The target was an SH3 domain-containing protein from Pseudomonadota.

Target sequence: MSLGEYLVTEPHVSEFPNPMQLEIGDRVRVVEKSQGPDWPNWYLCSVEGQASGYVPGQILDHGADGLATIRERYTNRELTVDAGEILNGIRKLNGWLWARRVSDGLTGWVPLSVVKESAGG

Starting nanobody sequence: QVQLVESGGGLVQAGGSLRLSCTASGRTFSVYAMAWFRQAPGKERDRVSAIRLYTGATWYHDSVKGRFTISRDNAKNTVYLQMNSLKPEDTAVYYCAAIGRPSLGVPRQRVYWGQGTQVTVSS

Predicted structure:
């Protein structure tokens, strides 16, 4: 379900080339939990054959020995956006917005701190 | 990958003023905010003021509101703390901090610290 339209108020740059791609049932090693108020409840996870990345705690079923099972399909892909761009919000999670960029339809995460809801949102 | 150089500290009489400067170099495009902290002997390091570099939005600890002003010169990668009406209680080492943009990728150093500059306010 759409969360409505968001205006990018500050640029954001994605700085990693190889986002992780996780499927339901994948097993990951939980390395650490995120620190700080801007992105609570994210966990750094390592996955064999992929770059490590942060995963929201909501989709982790924690198991034994630092392992967890993924509950839903996920990528940590971020959008690079300029101020003034329009995004359609899909999901807010832990200080981040999963969104679709209107100009080309590409999806990815942006920090909530760089966007604001547009009127009619 | 971000280096911070602070200046402007010193000894001043109560009621006086000082202006601190902090210049950032290196990967400054990855920094979205800068802040001043201070630490008096035997106390924890406390945040004094902060500024978002793109928007200019500012924050002040209640103990300095109305007396201190943070500002930026993005062309010089520099932030300033204008400290007016100084009190002996403001005596501390003042640290500049640069705060890196959040990322969902491999962890990076998120906070970069300057070496600190001593401010001493005499009665």
């Amino acid at each position: 379900m759409s969360l409505g339209e968001y205006l990018v108020t500050e640029p954001h740059v994605s700085e990693f080339p190889n986002p992780m791609q996780l499927e339901i049932g994948d097993r990951v090693r939980v390395v650490e939990k995120s620190q700080g108020p801007d992105w609570p409840n994210w966990y750094l996870c390592s996955v064999e054959g992929q770059a490590s990345g942060y995963v929201p705690g909501q989709i982790l079923d924690h198991g034994a020995d630092g392992l967890a099972t993924i509950r839903e399909r996920y990528t940590n892909r971020e959008l690079t956006v300029d101020a003034g761009e329009i995004l359609n919000g899909i999901r807010k999670l832990n200080g981040w917005l999963w969104a679709r960029r209107v100009s080309d339809g590409l999806t990815g995460w942006v920090p909530l701190s760089v966007v604001k809801e547009s009127a009619g949102g | 990958q971000v280096q911070l150089v602070e200046s402007g500290g010193g000894l001043v009489q109560a009621g006086g003023s000082l202006r601190l400067s902090c210049t950032a170099s290196g990967r400054t495009f990855s920094v979205y905010a800068m802040a001043w902290f201070r630490q008096a002997p035997g106390k924890e390091r406390d945040r004094v003021s902060a500024i978002r570099l793109y928007t200019g939005a500012t924050w002040y600890h209640d103990s300095v509101k109305g007396r201190f002003t943070i500002s930026r010169d993005n062309a010089k990668n520099t932030v300033y703390l204008q400290m007016n009406s100084l009190k002996p209680e403001d005596t501390a080492v003042y640290y500049c901090a640069a705060i890196g943009r959040p990322s969902l990728g491999v962890p990076r150093q998120r906070v970069y610290w300057g070496q600190g500059t001593q401010v001493t306010v005499s009665s």

All structures and outcomes reported here were predicted by a structural model and, though plausible, have not been verified by experiment.

The first mutant combined Y54F in CDR2 with R110L in CDR3 (numbered sequentially along each chain). The binder's Tyr54 had rested against target Glu10, Pro11 and Ala83, and its Arg110 against target Trp39. Computed binding was essentially unchanged, so the starting design remained the reference. Phenylalanine kept the same partners, suggesting that the hydroxyl mattered little here. Leu110 made no lasting contact, but a new hydrogen bond from binder Gln109 to target Trp39 may have compensated.

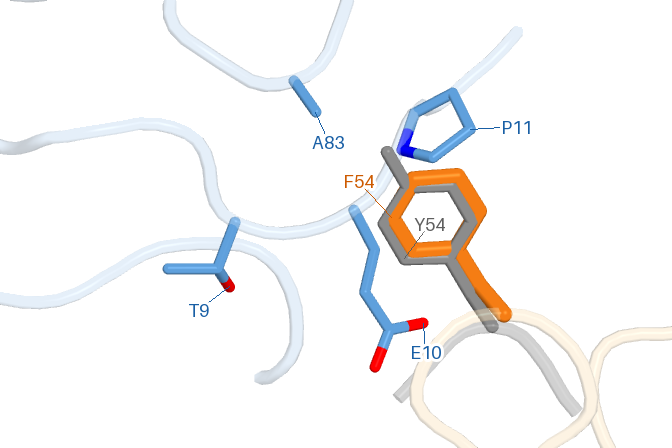
Y54F beside target Glu10, Pro11 and Ala83, with the old side chain in gray, the new in orange and target residues in blue. These views use one predicted model apiece and draw its polar contacts as dashes; some don't hold up in repeat predictions, and the text doesn't count them.

L104K and G105N altered CDR3. Leu104 had nestled among target Trp42, Tyr54, Trp96 and Trp109, its backbone hydrogen-bonded to target Tyr54, Asn76 and Glu78, while Gly105 only grazed the surface. The mutant ranked far lower and could not be placed reliably on the target. Burying a charge among aromatic rings, or crowding the glycine site, may have been responsible.

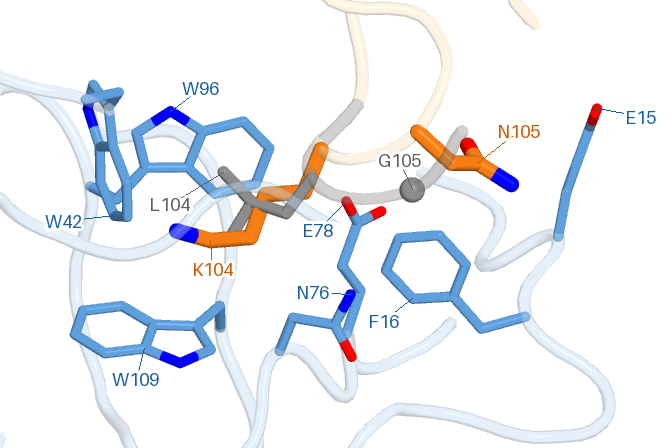
L104K and G105N with target Trp42, Asn76, Glu78, Trp96 and Trp109.

In CDR1, F29S and S30N replaced residues that had merely brushed target Glu15. The pair was predicted to boost binding and entered the reference. Both new residues hydrogen-bonded to Glu15; Ser29 also lay against target Val13, and Asn30 bonded to that valine's backbone. Small hydrogen-bond donors appeared to suit this acidic stretch, although neither swap could be credited alone.

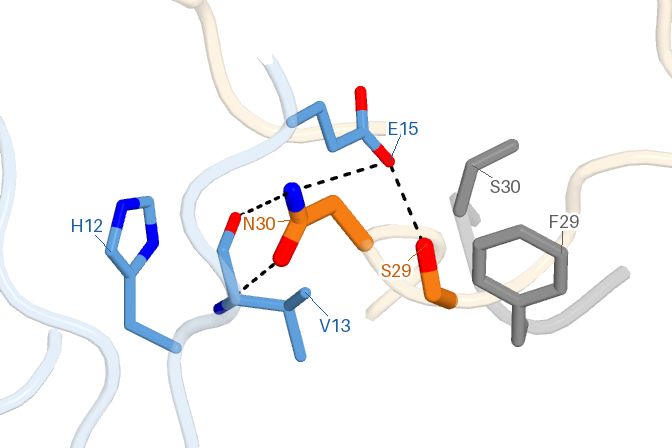
F29S and S30N near target His12, Val13 and Glu15.

S29D then changed the serine engaging target Val13 and Glu15, while S103N changed one that lightly touched target Glu78 and nearby aromatics. The ranking hardly moved, and neither was kept. Asp29 held on to Val13 but lost the hydrogen bond to Glu15, whereas Asn103 gained one, so the effects may have cancelled.

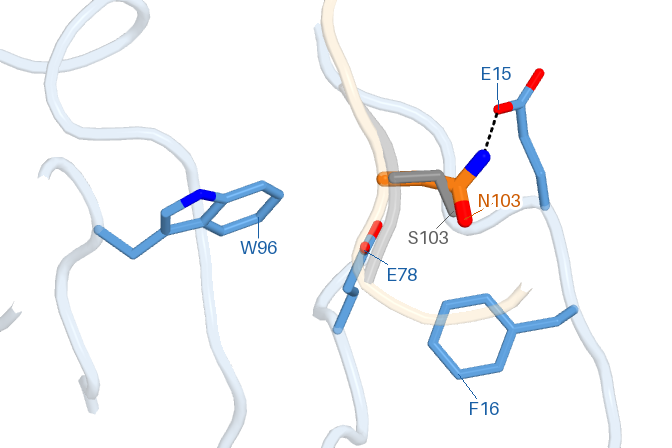
S103N with target Glu15, Phe16, Glu78 and Trp96.

R27Q and R52K replaced one arginine that skimmed target Glu15 and another that formed a salt bridge with target Glu10. This mutant scored level with the reference, which stood. Gln27 remained peripheral and Lys52 had no stable partner, implying that this particular bridge was dispensable.

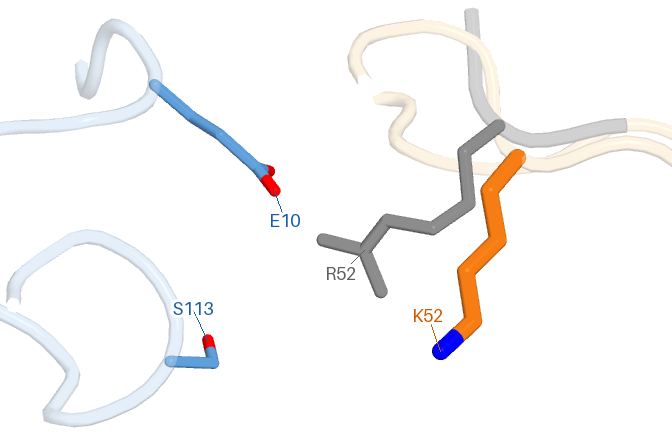
R52K near target Glu10 and Ser113.

N30S was next paired with R101P. Asn30 had hydrogen-bonded to target Val13 and Glu15, and Arg101 had bridged to target Glu10 while leaning on Val114. Predicted binding held steady, and the swaps were not adopted. Ser30 lost both bonds, but Pro101 met target Glu15, and new contacts from binder Pro102, Val106 and Arg108 possibly made up the difference.

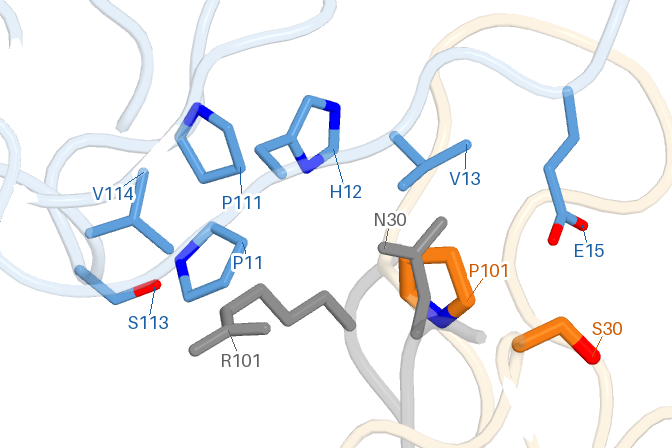
R101P and N30S with target Val13, Glu15, Pro111 and Val114.

R52Y and R108L exchanged arginines salt-bridged to target Glu10 and Glu15, respectively. Computed binding went down sharply. Neither replacement held a contact, and binder Arg110 also lost its bridge to target Asp38. Since lysine had been tolerated at position 52, the likelier causes were the bulk of tyrosine or the loss of positive charge facing an acidic surface.

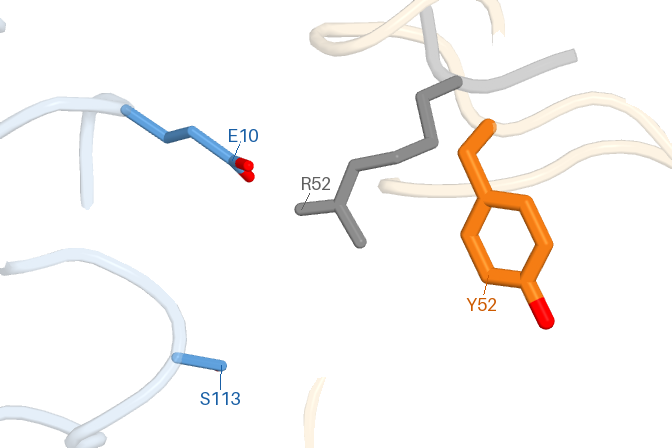
R52Y near target Glu10 and Ser113.

Y54L and T55D both lay in CDR2, where the tyrosine had covered target Thr9, Glu10, Pro11 and Ala83 and the threonine had just reached Glu10. The mutant was inferior by the score. Leu54 retained only a glancing contact with Glu10, Asp55 had none, and binder Arg52 lost its salt bridge. Leucine probably substituted poorly for a flat ring, and aspartate may have repelled the glutamate.

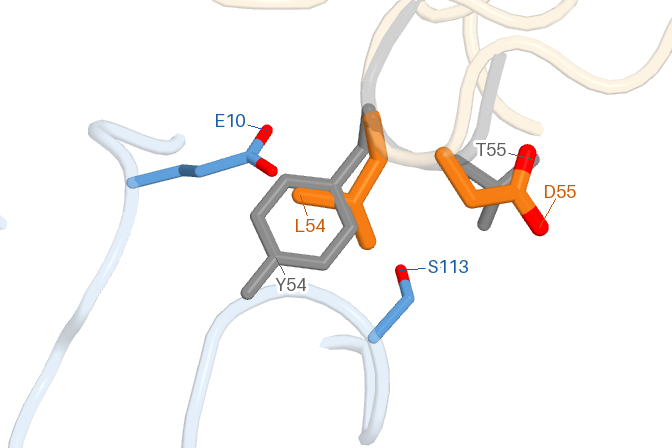
Y54L and T55D near target Glu10 and Ser113, with the old binder superimposed on the new pose.

S103Y and P107V replaced the loosely engaged Ser103 and a proline seated on target Leu44 and Tyr54. Together they were predicted to diminish binding greatly. Tyr103 reached target His12 and Glu15, but Val107 left the proline's site, and binder Arg108 and Arg110 lost their salt bridges. The rigid proline may have been organizing this part of CDR3, although its effect was not isolated.

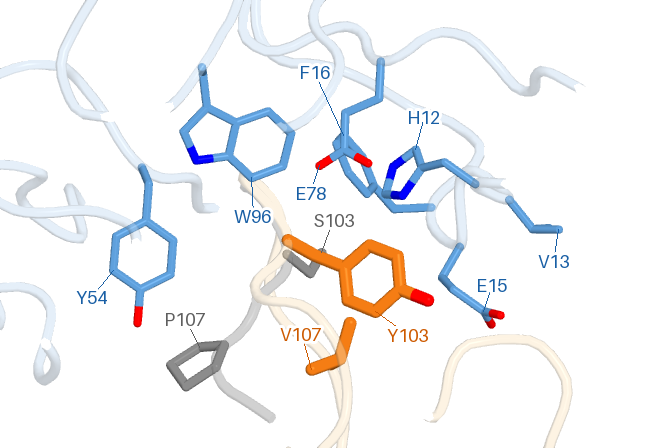
S103Y and P107V with target His12, Glu15 and Tyr54.

N30S returned alongside A57T. Asn30 had bonded to target Val13 and Glu15, whereas Ala57 had no persistent partner. The mutant ranked lower. Ser30 again forfeited the hydrogen bonds and Thr57 added no contact. The lost bonds were a plausible cause, provided that other contacts had offset them in the earlier pairing with R101P.

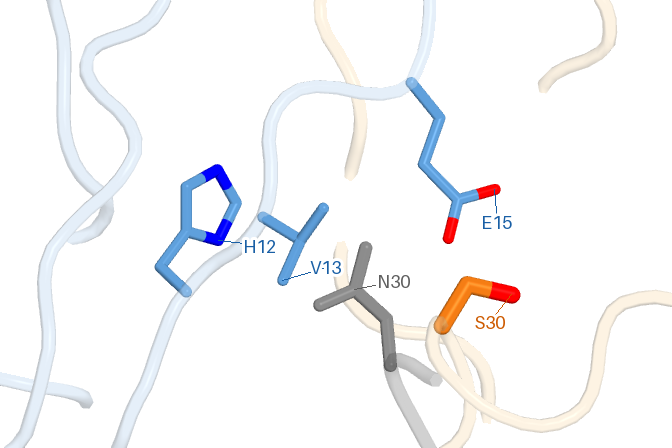
N30S beside target His12, Val13 and Glu15.

Y32H and Y54F exchanged two binder tyrosines, the first at the fringe of target Glu10 and the second spanning target Thr9, Glu10, Pro11 and Ala83. Computed binding went down. His32 was disengaged, and Phe54 kept only Pro11. Because Y54F had been tolerated in the first mutant, the cost may have arisen from His32 or from the different surrounding sequence.

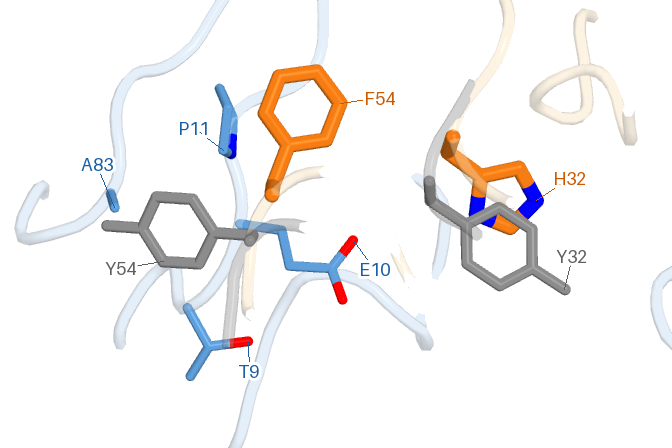
Y54F and Y32H with target Thr9, Glu10, Pro11 and Ala83.

T55S and G100R changed a threonine that grazed target Glu10 and a glycine with no regular contact. Superior by the score, this mutant became the reference. Arg100 formed a salt bridge with target Glu15, and binder Arg101 bonded to the backbone of target Pro11, although binder Asn30 and Arg52 released Glu15 and Glu10, respectively. With Ser55 making no lasting contact, the added charge was the likelier, though unproven, contributor.

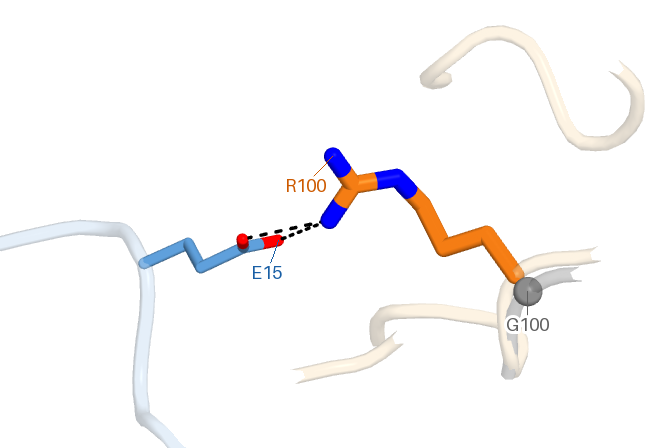
G100R beside target Glu15.

R101E and P107A followed. Arg101 had engaged target Glu10, Pro11, Pro111 and Val114, and Pro107 had sat on target Leu44 and Tyr54. The swaps were predicted to diminish binding. Glu101 lost the salt bridge and backbone hydrogen bond, and Ala107 scarcely reached the proline's partners. As proline had been tolerated at position 101, charge repulsion or weaker packing at 107 seemed likelier than the loss of arginine alone.

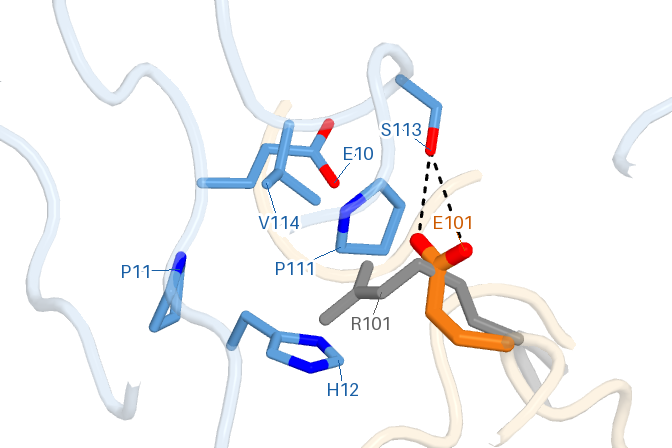
R101E with target Glu10, Pro11, Pro111 and Val114.

R100P and R101P replaced the adjacent arginines that bridged to target Glu15 and Glu10. The mutant ranked much lower than the reference. Neither proline engaged the target, the binder shifted, and its Ser29 and Asn30 parted from target Val13. Removing both charges while stiffening the backbone was probably more than the loop could absorb.

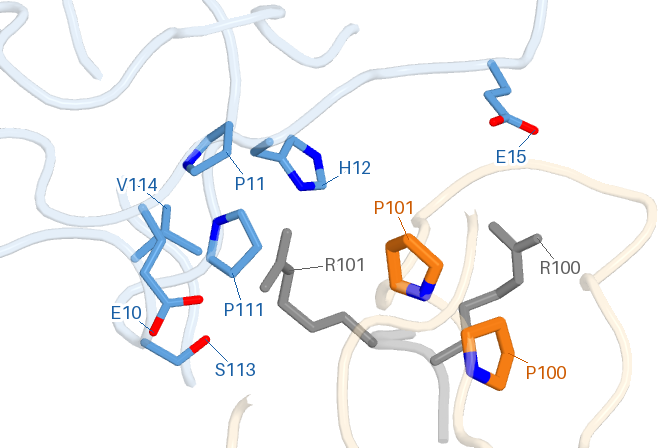
R100P and R101P with target Glu10, Pro11 and Glu15.

R27Q was combined with L104P. Arg27 by now bridged to target Glu15, while Leu104 filled the aromatic pocket and made backbone hydrogen bonds there. Computed binding went down steeply, and no dependable bound arrangement emerged. Suspicion fell mainly on proline, which lacks both leucine's reach and a backbone amide hydrogen, though losing Arg27 may have contributed.

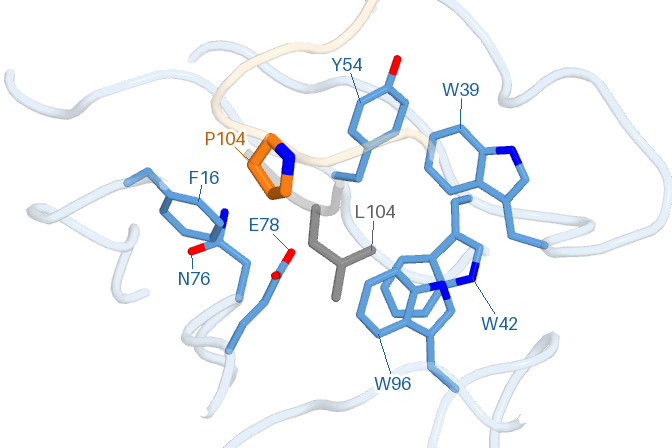
L104P laid onto the earlier design's pose, with target Trp39, Trp42, Tyr54 and Trp96.

L104I and G105P changed the same pocket leucine and the glycine that skirted target Phe16, Tyr54 and their neighbors. By the score, the mutant was greatly inferior. Ile104 stayed in the pocket but lost packing against target Trp39 and Glu78 and backbone bonds to target Tyr54 and Asn76, while Pro105 met Phe16. Branching near the backbone, proline's constraint, or both probably distorted the fit.

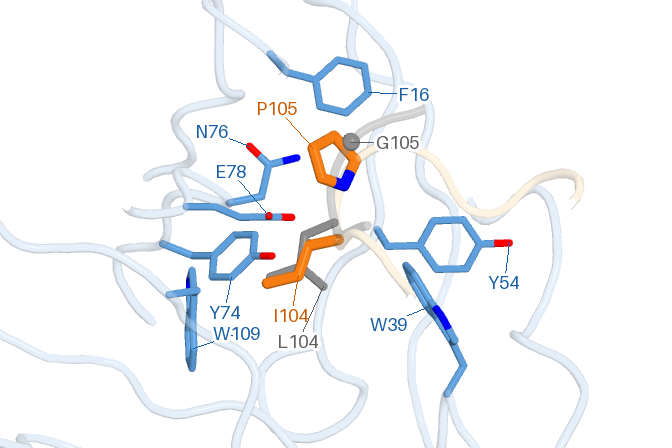
L104I and G105P with target Phe16, Trp39, Tyr54, Asn76 and Glu78.

S103W and R108S replaced the serine at the pocket's edge and an arginine salt-bridged to target Glu15. Predicted binding was little altered, and the reference was retained. Trp103 made only faint contacts and Ser108 no steady ones, while binder Asn30 regained its bond to Glu15. Binder Arg27 and Arg100, also partners of that glutamate, may have made Arg108 expendable. The tolerance of tryptophan also pointed toward P107V in the earlier decline with S103Y.

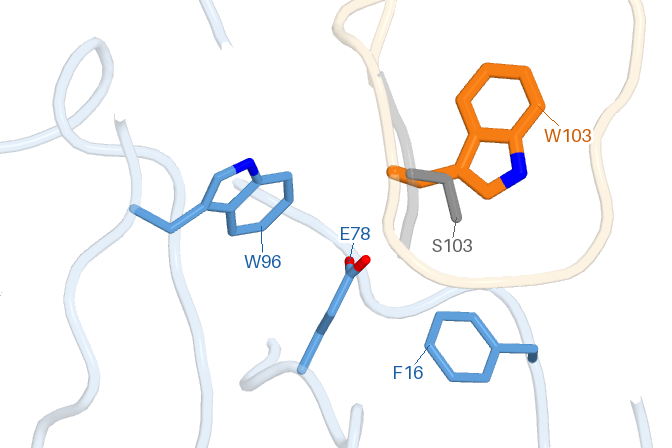
S103W with target Phe16, Glu78 and Trp96.

The best design overall carried F29S, S30N, T55S and G100R, and ranked far higher than the starting nanobody.

Final sequence: QVQLVESGGGLVQAGGSLRLSCTASGRTSNVYAMAWFRQAPGKERDRVSAIRLYSGATWYHDSVKGRFTISRDNAKNTVYLQMNSLKPEDTAVYYCAAIRRPSLGVPRQRVYWGQGTQVTVSS

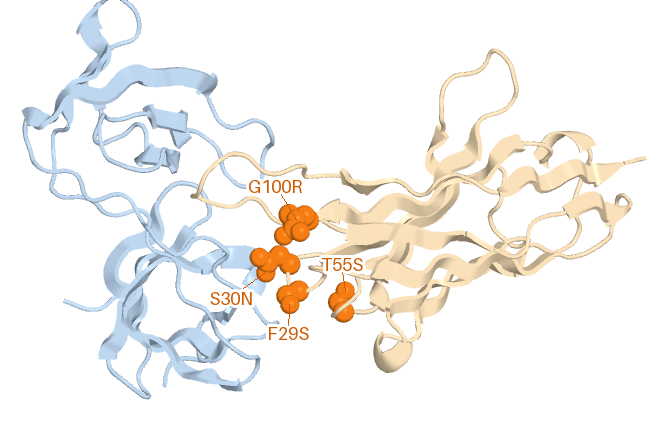
The whole final complex, with the target in pale blue, the binder in pale orange and side chains that differ from the start as orange spheres.

The predictions favored a binder anchored by Leu104 among target Trp39, Trp42, Tyr54, Trp96 and Trp109, with its backbone bonded to target Tyr54, Asn76 and Glu78. They also favored glycine at binder position 105 and proline at 107, the latter resting on target Leu44 and Tyr54. Around this anchor they preferred positive charge, with binder Arg27, Arg100 and Arg108 facing target Glu15, Arg101 facing target Glu10, and Arg110 facing target Asp38. Small polar residues at binder positions 29 and 30 suited the stretch around target Val13, and an aromatic ring at binder position 54 suited target Glu10 and Pro11.

Because swaps came in pairs, individual preferences remained inferences. Several arginines could be exchanged without net cost, and binder position 103 accepted both asparagine and tryptophan. The predictions disfavored mutants that disturbed binder Leu104, Gly105 or Pro107, replaced two arginines with uncharged residues, or placed an acidic side chain near target Glu10.